A binding site that mixes positive charge with exposed hydrophobic surface poses an awkward chemical problem. Its arginines and lysines are comfortable in water, while its rings and aliphatic side chains favor being covered, and a binder has to accommodate both at close quarters. Such a site, formed by helices and loops of a DUF1643 domain-containing protein, was the target for a 63-residue minibinder.

Target sequence: MSAVISPCEKYRYLLRRGGNDPLPFVMLNPSTADANTDDPTIRRCLGFAKREGRNGIVVANLYGFRTAYPAQLKSAAAEGFDVVGENNDYYLAMLSQMYPAVVCAWGAGLDDRMRQVRIEKLKRLMTPHCNLLCFGTTREGHPRHPLYLKGDAPLVEFKP

Starting binder sequence: QDMSLDEALDLMASEFVQKYDAEKMDEADIKKKLLAILEQYDPDASEEYVDTLLKMVKKKLKR

Here is the predicted structure of the unmutated complex.
Amino acid sequence: MSAVISPCEKYRYLLRRGGNDPLPFVMLNPSTADANTDDPTIRRCLGFAKREGRNGIVVANLYGFRTAYPAQLKSAAAEGFDVVGENNDYYLAMLSQMYPAVVCAWGAGLDDRMRQVRIEKLKRLMTPHCNLLCFGTTREGHPRHPLYLKGDAPLVEFKP
Amino acid sequence: QDMSLDEALDLMASEFVQKYDAEKMDEADIKKKLLAILEQYDPDASEEYVDTLLKMVKKKLKR
Repeated sequence: MSAVISPCEKYRYLLRRGGNDPLPFVMLNPSTADANTDDPTIRRCLGFAKREGRNGIVVANLYGFRTAYPAQLKSAAAEGFDVVGENNDYYLAMLSQMYPAVVCAWGAGLDDRMRQVRIEKLKRLMTPHCNLLCFGTTREGHPRHPLYLKGDAPLVEFKP
Repeated sequence: QDMSLDEALDLMASEFVQKYDAEKMDEADIKKKLLAILEQYDPDASEEYVDTLLKMVKKKLKR
């Protein structure tokens, strides 16, 4: 298990759990409680990875900035903080070149404009190299967050 | 290790009781707060699971 955390500790660009055949995810942003604690979202992702025949997960994010919940991300951006992080796009691009498909699962927890800016960047960075998947979408088209998702939610193509 | 949906809901109910002083909230206030938390992740999940979560919270409060 490992993580790529910025020297200032405000950003996490990558998280690895489990073995060397992981299911890759793109989430909204990292939790501040991910050091030595059981993060329920990561534990749900491990369950979905096992269902898909994988032995681990690797997680990148739309935003590298660590928060407890999505509302803090919006507040930080509104105050002028860099919520993406200097190296975040590098790790998104790297993920797309290492894996033929990546699961998008960032949910509905941010305003549409902020999310759309990052989705457009993600598309340019990743879709030349890999396919995008999700566990279904919300009524508004957001790729569902895994935390409270039924374990039998099918993995399908995601068209952002 | 991994976590099932039922385990994730149970954990949320436990954390809710600890963080929000739920012993002093009535049922309507608890439900409103659970909805607000769930909607941050998935509005469809909030409609589906809020009543299940409410039951779990009430059980932990012994109501």

The structures and binding effects described here, however believable, were computed and not measured.

In the starting model, the binder's N-terminal loop lay against the target helix carrying Pro40, Arg43 and Arg44. Binder Leu5, Ala8, Leu9 and Met12 from helix 1, with Leu38 and Tyr41 from helix 2, gathered around target Tyr148. Further along, binder Asp42 paired with target Arg144, Asp44 and Glu47 with target Arg139, and Glu48 with target Lys150. Each mutant was made from the best design so far, called the baseline, and compared with it.

Modeling suggested that, with Asp2His, Glu48Asp and Tyr49His, the binder lost affinity for the target. In the N-terminal loop, His2 reached target Lys50 but lacked the backbone hydrogen bond Asp2 had made to target Arg43. In helix 3, the shorter Asp48 gave up the salt bridge to target Lys150, while His49 traded packing on that lysine for a hydrogen bond to the backbone of target Tyr148. Weaker pairing with a basic surface may explain the loss, although no single edit could be blamed.

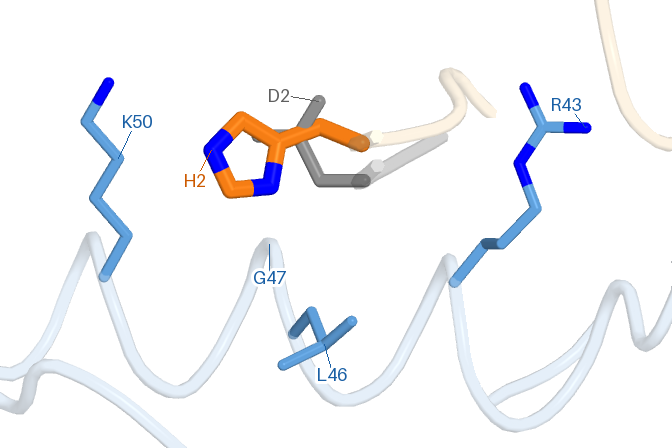
Asp2His is shown beside target Arg43, Leu46, Gly47 and Lys50, with the old side chain gray, the new one orange and target residues blue. Dashes in these pictures mark polar contacts in a single prediction; the text counts only contacts that most of the models share.

Tyr41His on its own was a probable impairment to binding. The tyrosine, in helix 2, had packed against target His145, Leu147 and Tyr148. Histidine preserved the backbone hydrogen bond to target Ala108 but packed only on His145, and binder Ala8 also lost touch with Tyr148. The smaller, more polar ring apparently could not cover the hydrophobic part of this patch.

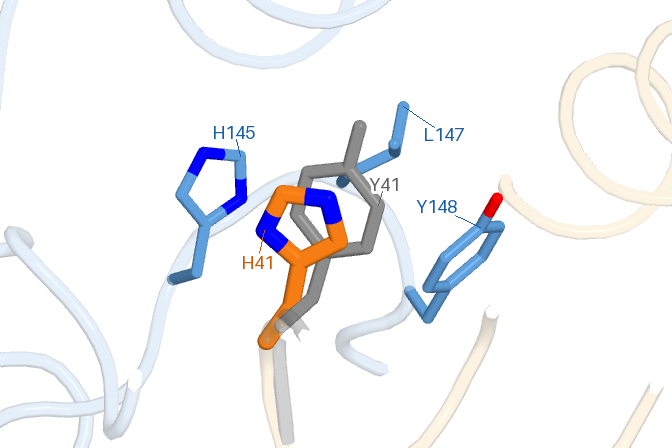
Tyr41His is shown with target His145, Leu147 and Tyr148.

When Glu47Tyr was applied, predicted binding remained about the same. The helix 3 glutamate had formed a salt bridge with target Arg139, which the tyrosine only grazed. That bridge therefore seemed dispensable, perhaps because binder Asp44 already paired with the same arginine. The starting design stayed as the baseline.

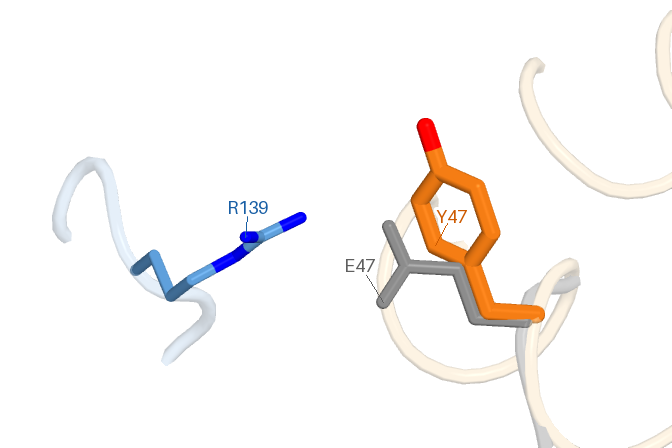
Glu47Tyr is shown with target Arg139.

Modeled together, Met3Trp and Glu47Arg appeared to impair binding severely. The mutant could not be placed reliably on the target, so its contacts were unknown. Met3 had nestled against target Pro40, Arg43 and Arg44, where a rigid indole might not fit, and Arg47 would bring a positive charge toward target Arg139. Either edit could have been responsible.

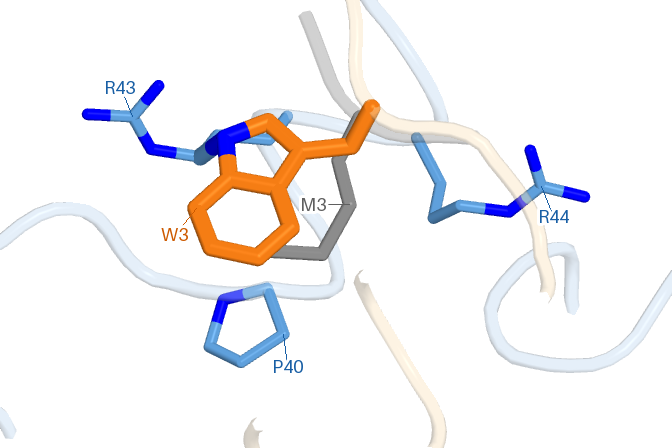
Met3Trp is shown with target Pro40, Arg43 and Arg44.

For Leu11Val with Glu48Ile, predicted binding went down. Valine in helix 1 still packed on target Pro40, as leucine had. Isoleucine, however, had no charge to offer target Lys150 and made no lasting contact, and neighboring binder Tyr49 left that lysine too. The missing salt bridge was a plausible cause, though the valine's share was not tested separately.

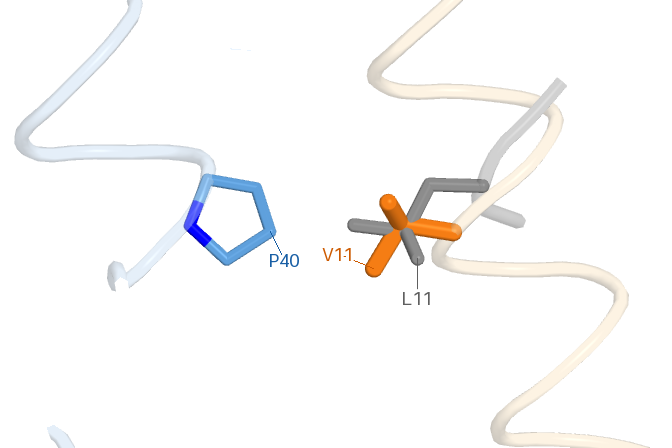
Leu11Val is shown with target Pro40.

With Leu5Tyr and Leu11Tyr in place, the binder was predicted to underperform the baseline. Tyr11 kept the contact with target Pro40, whereas Tyr5 held target Leu149 and Lys150 but lost Tyr148. Binder Ala8 and Leu9 also left Tyr148, and Ala8 and Met12 picked up target Arg44 and Leu147, respectively. The bulkier rings may have shifted helix 1 into a less favorable position.

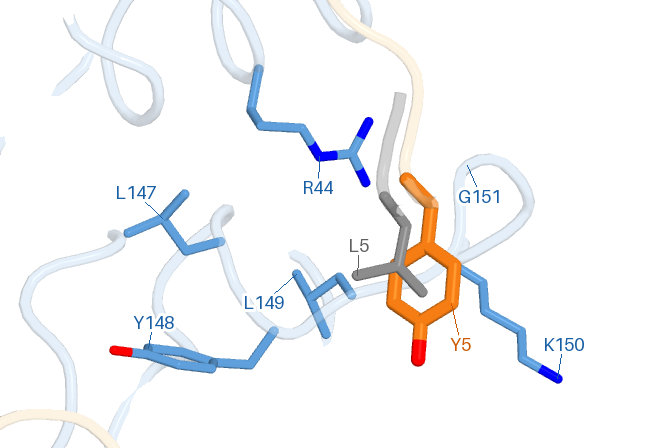
Leu5Tyr is shown with nearby target residues, including Tyr148, Leu149 and Lys150.

Modeling suggested that, given Leu9Ser, Asp44Lys and Glu47Met, the binder lost much of its affinity. No dependable bound arrangement emerged. Leu9 had packed on target Tyr148, and both acids had paired with target Arg139, with Asp44 also hydrogen bonding to its backbone. Since the Glu47 bridge had seemed expendable, charge reversal at position 44 was a natural suspect, but serine also removed hydrophobic bulk.

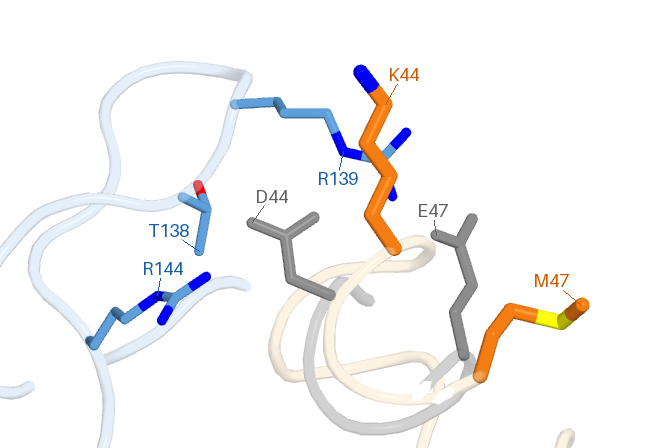
Asp44Lys and Glu47Met, laid onto the earlier design's pose, are shown with target Thr138, Arg139 and Arg144.

Tyr41Arg was a probable setback for binding. Arginine packed on target His145 and hydrogen bonded to it, but lost the tyrosine's contacts with target Leu147 and Tyr148 and its backbone bond to target Ala108. Binder Pro43 came away from Ala108 as well. As with histidine, polar character seemed a poor substitute for a broad aromatic face.

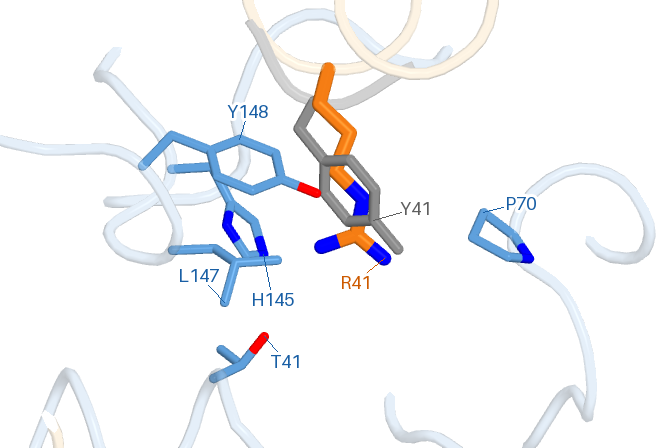
Tyr41Arg is shown with nearby target residues, including His145, Leu147 and Tyr148.

When Leu9Met and Met12His were applied, binding was expected to weaken. Both positions faced target Tyr148 from helix 1. His12 kept packing on the ring and added a hydrogen bond, but Met9 only brushed it, and binder Ala8 lost contact while binder Tyr49 gained it. The new bond may have been too little to offset looser packing by helix 1.

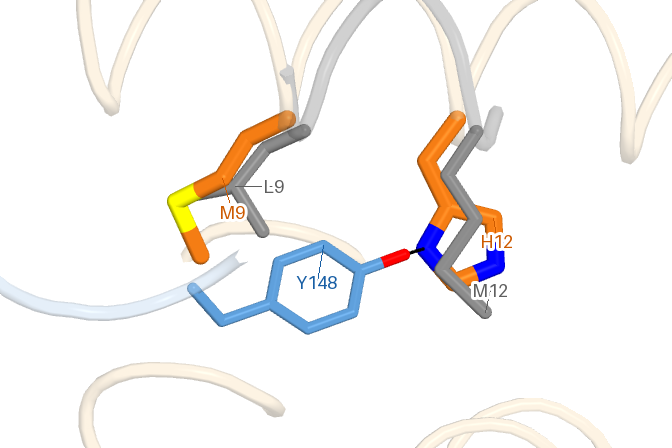
Met12His and Leu9Met are shown with target Tyr148.

Tyr49Ser, modeled next, appeared to enhance binding. The helix 3 tyrosine had packed on target Lys150, whereas serine made only a glancing contact with target Tyr148. Binder Pro43 and Asp44 now packed on target Thr138, while the Glu47 salt bridge and the backbone bond from Tyr41 to target Ala108 disappeared. Removing bulk may have let the neighboring loop settle differently, but the contacts did not clearly explain the gain. This mutant became the baseline.

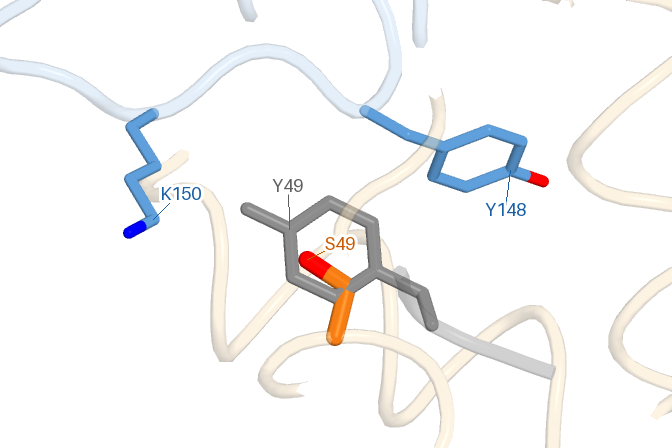
Tyr49Ser is shown with target Tyr148 and Lys150.

For Met3Asp with Glu48Asp, predicted binding fell sharply, and the model found no convincing way to seat the binder. An acid near target Arg43 and Arg44 might look attractive, but aspartate could hardly reproduce methionine's packing on those residues and on target Pro40. The shorter acid at position 48 had also lost its bridge to target Lys150 in an earlier mutant, so both edits may have contributed.

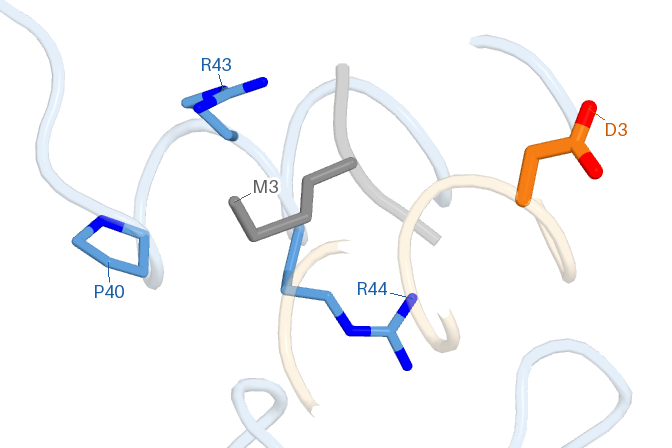
Met3Asp, laid onto the earlier design's pose, is shown with target Pro40, Arg43 and Arg44.

With Leu11His, Leu38Ile and Ala45Val in place, the binder was predicted to outbind the baseline. His11 still packed on target Pro40, and Ile38 on target Tyr148. Val45, in the loop after helix 2, reached Tyr148 where alanine had made no regular contact. Binder Lys19 gained a hydrogen bond to target Tyr69, and binder Gln40 and Tyr41 regained backbone bonds to target Gly109 and Ala108, although Ala8 left Tyr148. Extra hydrophobic cover from valine was an appealing explanation, but the edits were not separated, and all three entered the baseline.

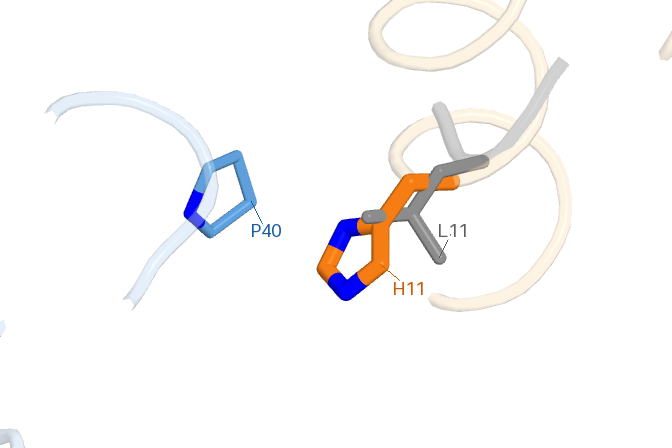
Leu11His is shown with target Pro40.

Modeling suggested that, with Met12Arg and Asp51Gln, the binder gained affinity. Arg12 packed on target Tyr148 as methionine had and added a hydrogen bond, which suited a long side chain with a polar tip. Position 51, in helix 3, stayed clear of the target before and after. Arginine was thus the likelier contributor, though it was not tested alone, and His12 had formed a hydrogen bond to the same tyrosine in a mutant that fared worse. Both edits were carried forward.

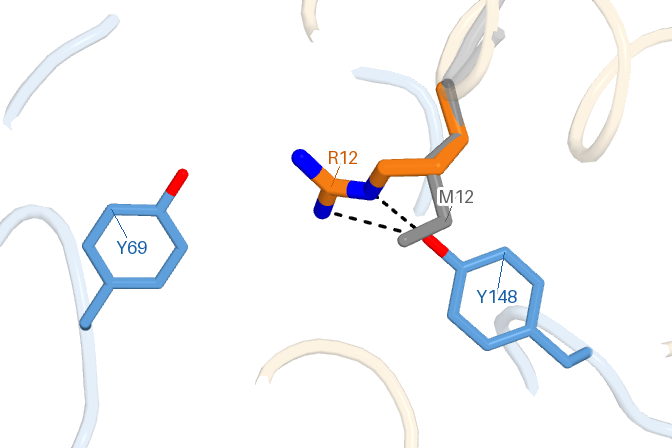
Met12Arg is shown with target Tyr69 and Tyr148.

Leu9Arg with Arg63Gln was a probable impairment to binding. The C-terminal position had no consistent target contact in either form, but Arg9 scarcely met target Tyr148, on which leucine had packed. Binder Val45 also lost Tyr148, and binder Asp44 lost a backbone hydrogen bond to target Arg144. Together with the serine and methionine mutants, this hinted that position 9 favored a branched hydrophobic side chain.

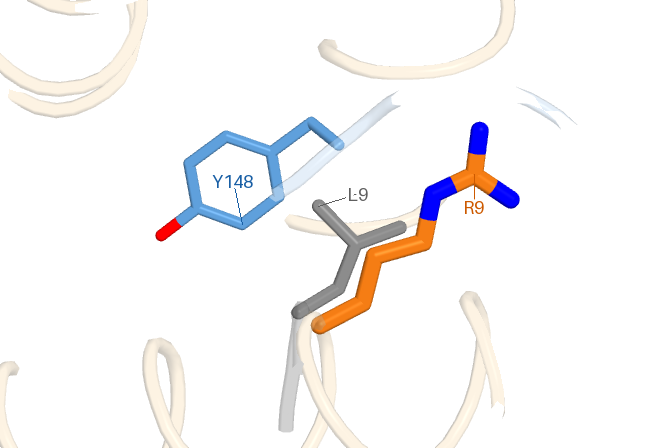
Leu9Arg is shown with target Tyr148.

When Arg12Tyr was applied, binding was expected to weaken greatly. The tyrosine packed on target Pro40 and Leu147, giving up both the packing and the hydrogen bond that arginine had made with target Tyr148. Because this edit stood alone, it tied the loss to position 12, where engaging Tyr148 seemed worth more than contact with nearby hydrophobic residues.

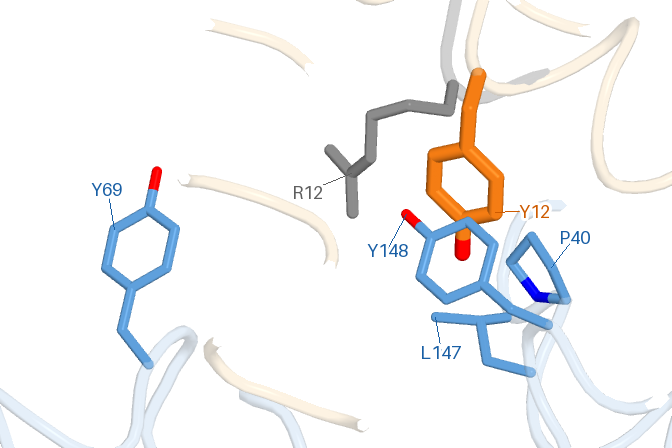
Arg12Tyr is shown with target Pro40, Tyr69, Leu147 and Tyr148.

Met25Leu, modeled by itself, appeared to leave binding essentially unaffected. Neither side chain made a sustained target contact from this loop, so a conservative swap presumably had little to alter. The baseline kept its methionine.

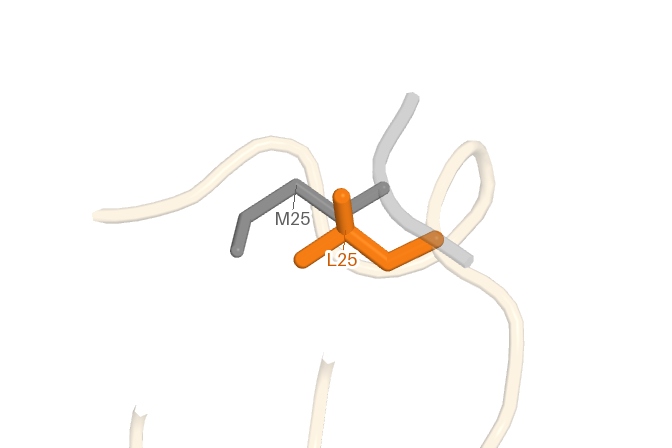
Met25Leu is shown, with no target residue close enough to be drawn.

For Pro43Phe with Asp44Gln, predicted binding dropped steeply, leaving no trustworthy model of the complex. Pro43 had packed on target Ala108, while Asp44 had packed on target Thr138, bridged to Arg139 and made hydrogen bonds involving the backbone at Arg139 and Arg144. Glutamine removed the charge and phenylalanine replaced a compact, rigid residue with a bulky one, so either could have unsettled the loop.

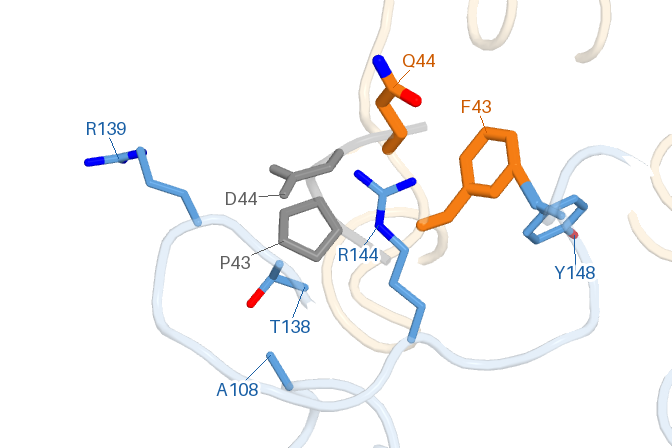
Asp44Gln and Pro43Phe are shown with target Ala108, Thr138, Arg139, Arg144 and Tyr148.

The best design overall carried Leu11His, Met12Arg, Leu38Ile, Ala45Val, Tyr49Ser and Asp51Gln. It was predicted to bind far better than the starting design, and its interface was modeled with confidence.

Final binder sequence: QDMSLDEALDHRASEFVQKYDAEKMDEADIKKKLLAIIEQYDPDVSEESVQTLLKMVKKKLKR

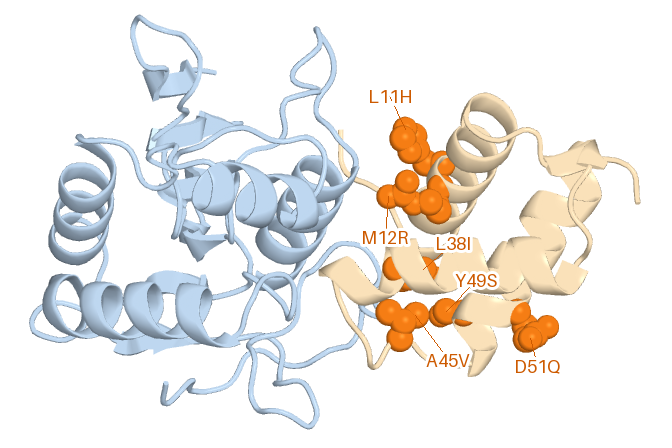
The whole final complex is shown with the target pale blue, the binder pale orange and the side chains that differ from the start as orange spheres.

The predictions favored a binder that enclosed target Tyr148 with aliphatic side chains at positions 5, 9, 38 and 45, a tyrosine at 41 and an arginine at 12 able both to pack and to hydrogen bond. They also favored keeping Met3 against target Pro40, Arg43 and Arg44, and a small serine at 49. Around this core, the best design met positive charge with acids, pairing binder Asp2 with target Lys50, Asp42 with Arg144, Asp44 with Arg139 and Glu48 with Lys150. Position 47 tolerated the loss of its salt bridge.

The clearest choices to avoid, each tested alone, were histidine or arginine at 41 and tyrosine at 12. Combined edits also argued, less directly, against replacing Met3 or Leu9, adding bulk at 5 or 43, removing the acid at 44, and shortening or neutralizing Glu48. Across the series, the predictions generally favored close packing around target Tyr148, bordered by acids that could reach the target's basic side chains.